The target was V-type proton ATPase subunit G from Helotiales, a component of a proton pump, and the binder was a 63-residue helical minibinder.

Target sequence: MSAQNSAGIQTLLDAEREAQKIVQRGWCSGARVSIEQVANVYHVQLENLMIADRTKRVKEARDEAKKEIDEYKKQKDVEFKKFESEHTSGNKKAEEDASKDAEVKIKEIQEAGKKGQDQVVKDLLKAVIDVKPVVPDRIEVPK

Starting binder: SIRRKIRRFARKARKIAENGGDPDAVRRLMREGYEEAKRMPSDEDKIFFVINVFSIIMKEMAQ

Predicted starting complex, target first:
Amino acid sequence: MSAQNSAGIQTLLDAEREAQKIVQRGWCSGARVSIEQVANVYHVQLENLMIADRTKRVKEARDEAKKEIDEYKKQKDVEFKKFESEHTSGNKKAEEDASKDAEVKIKEIQEAGKKGQDQVVKDLLKAVIDVKPVVPDRIEVPK
Amino acid sequence: SIRRKIRRFARKARKIAENGGDPDAVRRLMREGYEEAKRMPSDEDKIFFVINVFSIIMKEMAQ
């Protein structure tokens, strides 16, 4: 109740000014001033004041509701982006780990194949001296 | 006295404003003020009373 409504005060001042004009005109012209004329000035302005106050209250309620809705939407958007970021980051890391694991396994297979080839060559050279049959290694290194 | 009556209307207007400014209560108070003004003995008293009471009512509603 401490806040002043400057538009309401202006409405009051307008009503007082119009009422004074009515009284002044009657005094100057000799015409009798009717309290109905003065009261009507105040009645019109008071109705305008009460209508404006109700319109302002409705608008304020709508603005507050919109603000609450916007804040809720913003919070849900933040929550969604956080979830989306965590989901995307996890998938990317899983792909990187799988790629690294595959790379390591490929190198292990290649090294094992190379060692098996070297052993067959050594066995072949020894078998040429001893006349042993040679069985080729059919296991190929994948391409 | 006319000033005492004006103060009575001022207190009623403040109470209405404190209770949320019910438009029907405001309109009833204005009607009361108008009827009281009609009972004043002179045109000058009637005009003085109406101006002061209705200005006070508007002031309380504007605050």

The site was a largely helical surface spanning target residues N5 to R57, with loop residues R32 and V33 partway along. All structures and binding outcomes were computational estimates, and none was measured. Each mutant was built on and compared with the incumbent, the best design up to that point.

Mutant G21W/V26D was predicted to be far worse, and no reliable pose was obtained. The backbone of binder loop residue G21 had hydrogen-bonded to target R54, while V26 in helix 2 had packed against target L46 and M50. Placing a carboxylate against these nonpolar residues was plausibly costly, although the bulky tryptophan may have contributed.

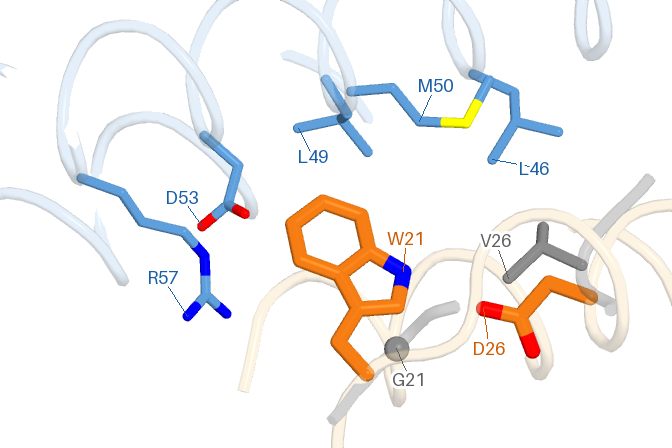
G21W/V26D near target L46, M50 and D53, with old side chains gray, new ones orange and target residues blue. These views use one predicted model apiece and draw its polar contacts as dashes; the text goes by what most predictions agree on, which may be fewer bonds.

Binding was evaluated for A17P/D22N/R27S, and the substitutions were predicted to hurt it. In helix 2, serine lost both the salt bridge from R27 to target E47 and its packing on target M50. Positions 17 and 22 had little target contact, but proline could have disturbed helix 1.

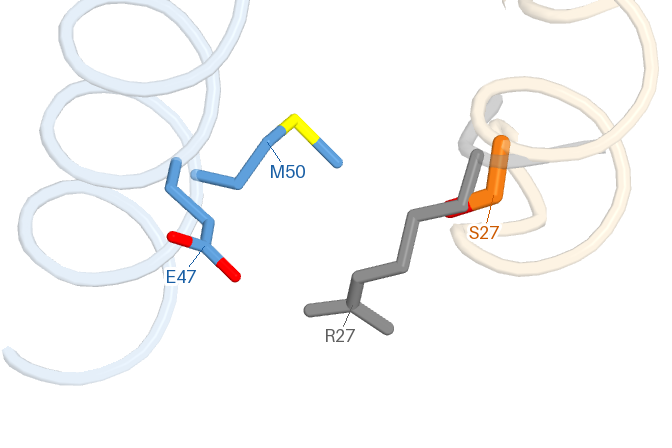
R27S beside target E47 and M50.

For Y34K/D43Q/I57M, predicted affinity fell sharply, leaving no trustworthy pose. Binder Y34 in helix 2 had covered target I35, E36 and A39. In helix 3, D43 had paired with target R32, and I57 had grazed target L46. The loss could not be assigned to one substitution.

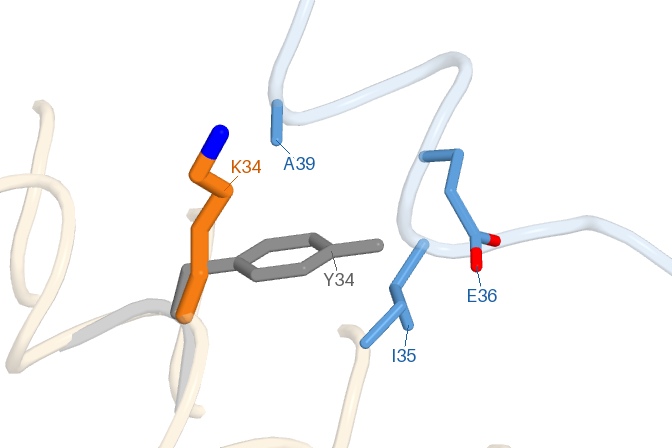
Y34K overlaid on the earlier pose, with target I35, E36 and A39.

With K46W/M58F/K59T applied to helix 3, binding was expected to drop steeply, and the complex could not be placed reliably. Binder M58 had nestled among target T11, L12, A15, Y42, Q45 and L46, K46 had rested on target I35, and K59 had skimmed target L12. Two rigid aromatics may have fitted less well than the flexible chains they replaced.

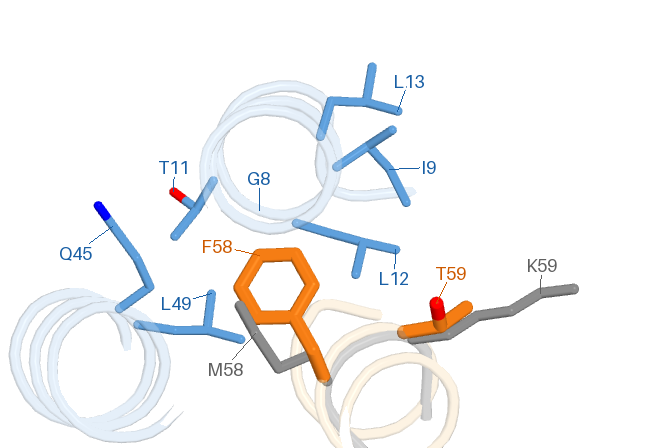
M58F/K59T overlaid on the earlier pose, near target T11, L12 and Q45.

Introducing A17V/F54Y/A62G gave looser predicted binding. Position 17 stayed clear of the target, and Y54 in helix 3 kept the packing on target A39 and Y42. Glycine at 62 only brushed target G8, where alanine had packed, and binder K46 and M58 lost contact with target I35 and L46, respectively. A less filled, less stable helix end was a possible cause.

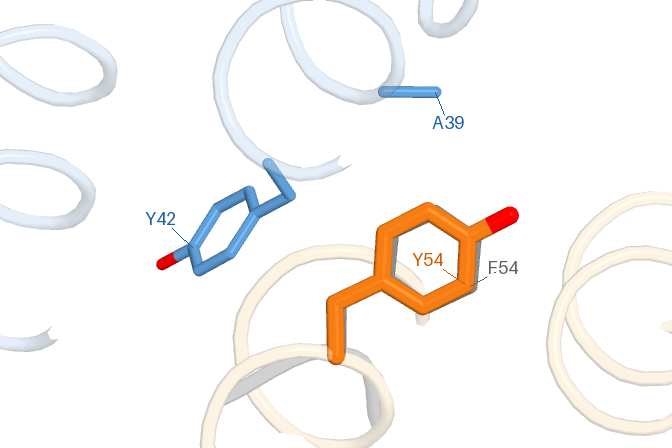
F54Y beside target A39 and Y42.

Mutant M30F/F54I/S55H was judged far worse in the prediction and yielded no dependable pose. Binder M30 in helix 2 had packed on target H43 and L46, F54 on target A39 and Y42, and S55 had hydrogen-bonded to target E16 and Y42. Histidine may have been too large for the serine's polar niche, though all three substitutions reshaped the central interface.

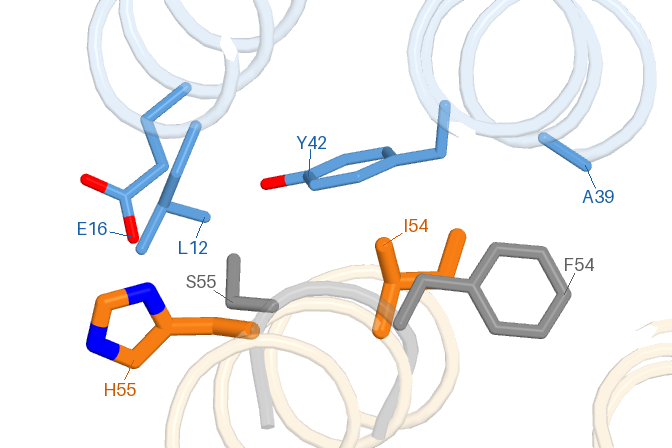
S55H/F54I overlaid on the earlier pose, with target E16, A39 and Y42.

Evaluation of R27T/V50I/K59R indicated weaker computed binding. Threonine, like serine before it, lost the contacts with target E47 and M50. In helix 3, I50 kept target V38 but lost A39, while R59 gained packing on target L12. Two unfavorable mutants lacking R27 suggested that its salt bridge mattered, although neither isolated it.

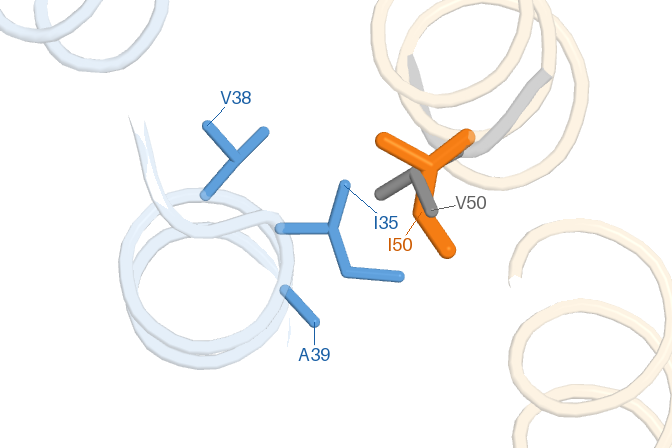
V50I near target I35, V38 and A39.

For G21A/Y34E, predicted affinity was essentially flat. Alanine gave up the backbone hydrogen bond to target R54. Glutamate lost packing on target I35 and E36 but kept A39 and hydrogen-bonded to target H43. Neither the glycine nor the aromatic ring appeared essential, and the starting design remained the incumbent.

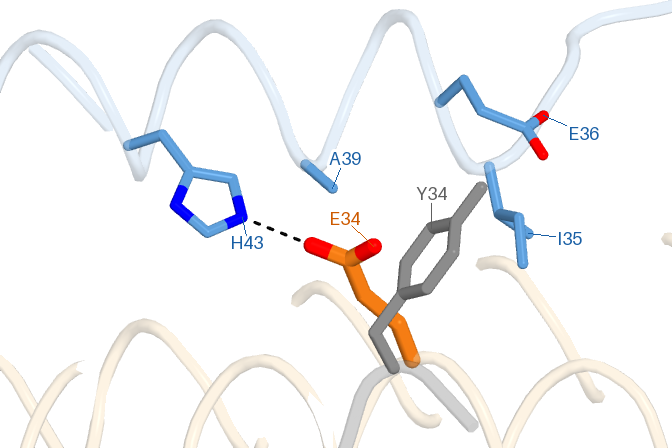
Y34E with target I35, E36, A39 and H43.

When I51M/F54Y/A62I was applied, binding was predicted to rise, and this mutant became the incumbent. Where alanine had reached only target G8, binder I62 packed on G8, I9, L12 and L49. M51 exchanged target V38 for A19, and Y54 added target H43. Filling the nonpolar patch at the end of helix 3 was a plausible explanation, particularly as F54Y had also appeared in an unfavorable mutant, but its share was not isolated.

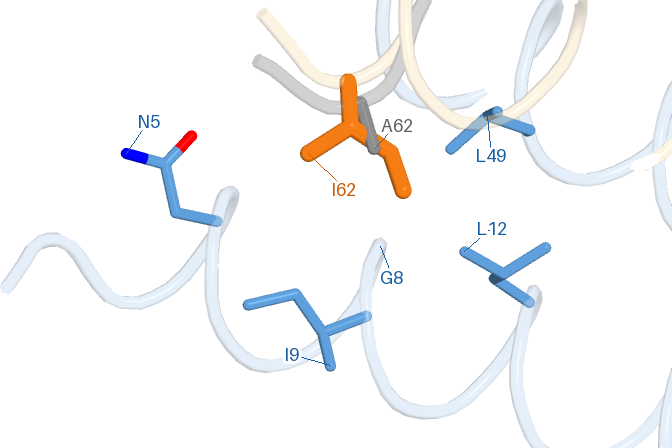
A62I among target G8, I9, L12 and L49.

Introducing P23V/S55Q/I57F produced much looser predicted binding. V23, early in helix 2, retained packing on target M50 and R54. Binder Q55 touched target E16 but lost the hydrogen bonds to E16 and Y42. Binder F57 gained target L46 while V26 lost it. The result again suggested that position 55 suited a small hydroxyl better than a larger polar group.

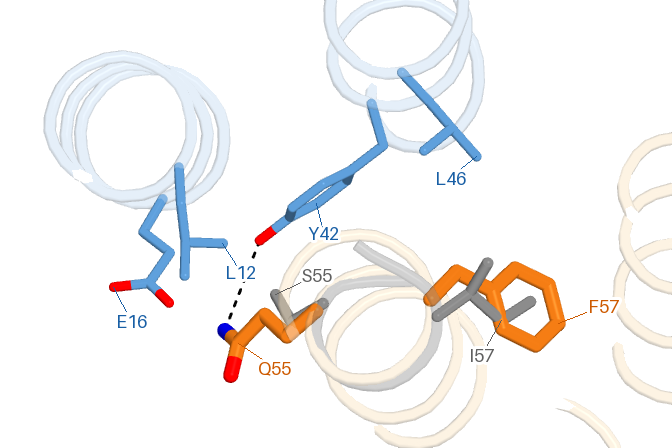
S55Q/I57F with target E16, Y42 and L46, the old binder overlaid on the new pose.

Mutant G21R/Y34L was predicted to be better and replaced the incumbent. G21 had by then only grazed target R57, whereas arginine formed a salt bridge with target D53, despite lying near the like-charged R57. Leucine kept only target I35 from the tyrosine's contacts, and binder K38 gained a salt bridge to target E36. The added charge pairs may have outweighed the reduced packing.

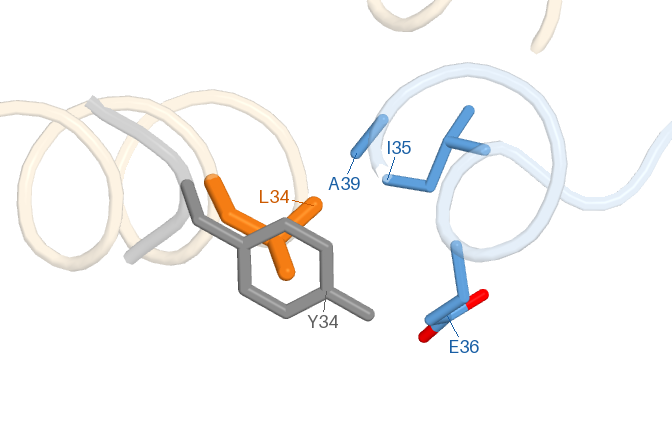
Y34L beside target I35, E36 and A39.

Binding was assessed for P23E/K46R/I47V, which was predicted to help and was carried forward. Binder E23 kept the packing on target M50 and formed a salt bridge with target R54. V47 in helix 3 added target W27 to its contacts with V23 and V33, and binder D43 traded its salt bridge to target R32 for a hydrogen bond to target W27. Like the lysine, R46 lay on target I35 near the like-charged R32. The new charge pair and closer fit around target W27 were both plausible contributors.

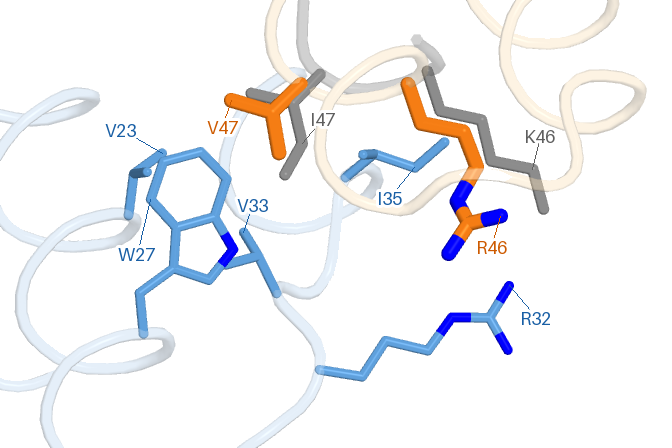
I47V/K46R with target V23, W27, R32, V33 and I35.

For M30N/M58F/I62H, predicted affinity was down. Binder N30 kept target H43 but lost Y42 and L46, and F58 exchanged target Y42 for L49. H62 touched target N5 and G8 but lost I9, L12 and L49. Polar side chains at 30 and 62 probably covered these hydrophobic surfaces less well.

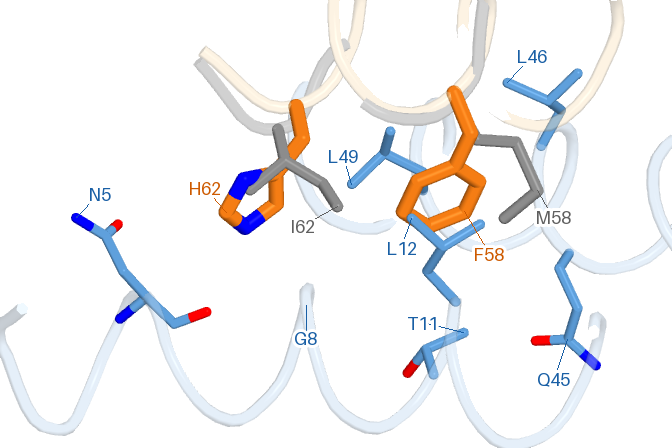
M58F/I62H near target N5, G8, L12, L46 and L49.

With K38E/E44R applied, binding was expected to stay about level, and the incumbent was retained. In helix 2, the salt bridge to target E36 became a like-charge approach, while position 44 in helix 3 largely withdrew from target W27. The contacts did not explain this tolerance, though these positions may simply have contributed little.

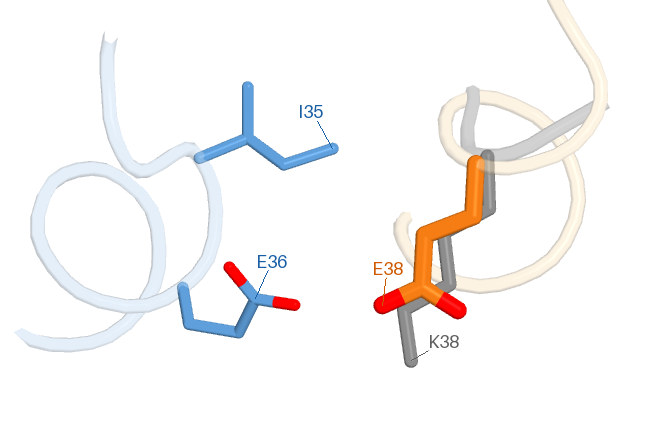
K38E beside target I35 and E36.

Introducing R21E/A37E/M61Y loosened predicted binding. The charge reversal at 21 removed the salt bridge to target D53. Binder E37 packed on target I35, but L34 lost that contact and K38 lost its pairing with target E36. Y61 extended from target L46 onto L49 and M50, yet this broader packing evidently did not compensate.

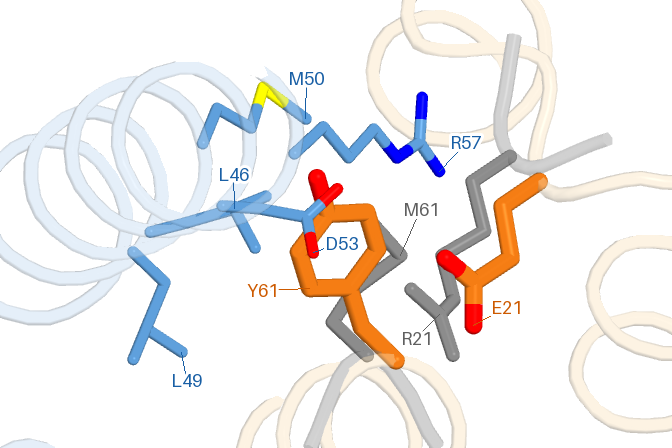
M61Y/R21E with target L46, L49, M50 and D53.

Mutant R21Y/Y54A/S55G was modelled as far worse, and its pose shifted. Tyrosine at 21 lost target D53, alanine at 54 kept target Y42 but lost A39, and glycine at 55 lost the hydrogen bonds to target E16 and Y42. Stripping two adjacent side chains probably loosened the seating of helix 3.

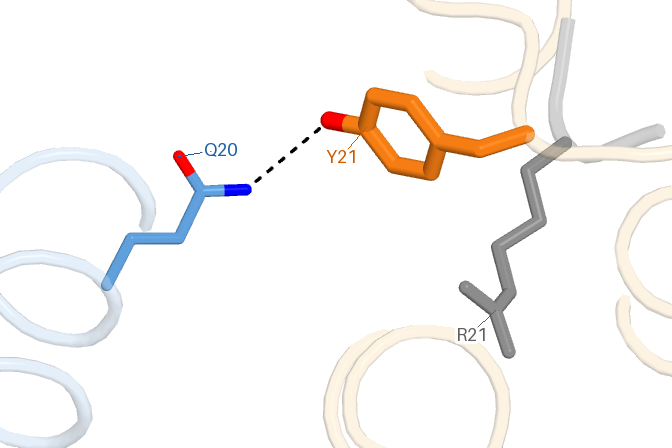
R21Y with target Q20, the old binder overlaid on the new pose.

Binding was evaluated for E23P/M40F/V47I, which was predicted to impair it. The reversions at 23 and 47 removed the salt bridge to target R54 and the packing on target W27, and binder R21 lost target D53. Loop position 40 made no persistent contact. This supported the earlier gain from E23 and V47 without separating them.

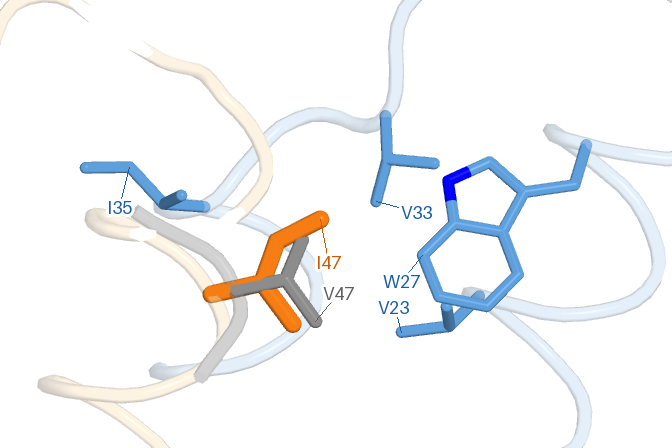
V47I with target V23, W27 and V33.

For R21K/E23D/D43V, computed affinity declined. Binder K21 and D23 preserved the salt bridges to target D53 and R54. V43 packed on target W27 but lost the hydrogen bonds to that residue and to the target V33 backbone, and binder V47 lost its contact with target W27. These losses offered the clearest explanation, although the shorter charged side chains may also have mattered.

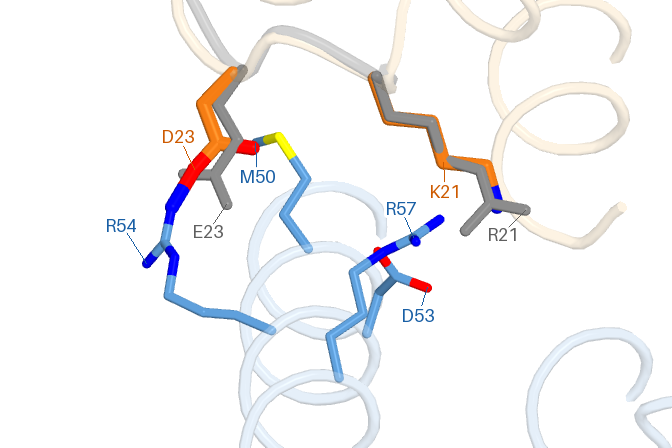
E23D/R21K with target M50, D53, R54 and R57.

The best design carried G21R/P23E/Y34L/K46R/I47V/I51M/F54Y/A62I. It was predicted to bind far better than the starting design, with a confidently modelled interface.

Final binder: SIRRKIRRFARKARKIAENGRDEDAVRRLMREGLEEAKRMPSDEDRVFFVMNVYSIIMKEMIQ

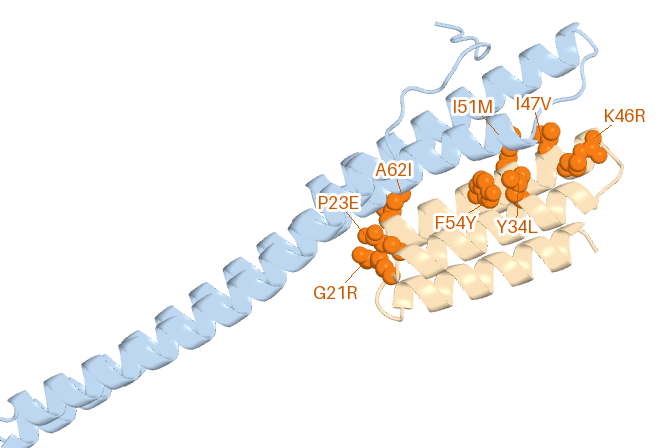
The final complex, with the target pale blue, the binder pale orange and side chains differing from the start shown as orange spheres.

Overall, the predictions favored a hydrophobic core bordered by complementary charges, with the caveat that every mutant combined substitutions. In that core, binder V26, M30 and M58 covered the surface around target Y42, L46 and M50, an aromatic at 54 lay on target A39 and Y42, and I62 filled the patch at target I9, L12 and L49. A small hydroxyl at 55 suited target E16 and Y42, while valine at 47 and aspartate at 43 suited the region around target W27 and V33. The favored charges were arginine at 21 for target D53, glutamate at 23 for target R54 and arginine at 27 for target E47. Positions 34, 38 and 44 appeared more tolerant. The predictions argued against polar residues at 26, 30 and 62, short side chains at 27, phenylalanine at 58, loss of the ring at 54 and any tested replacement of S55.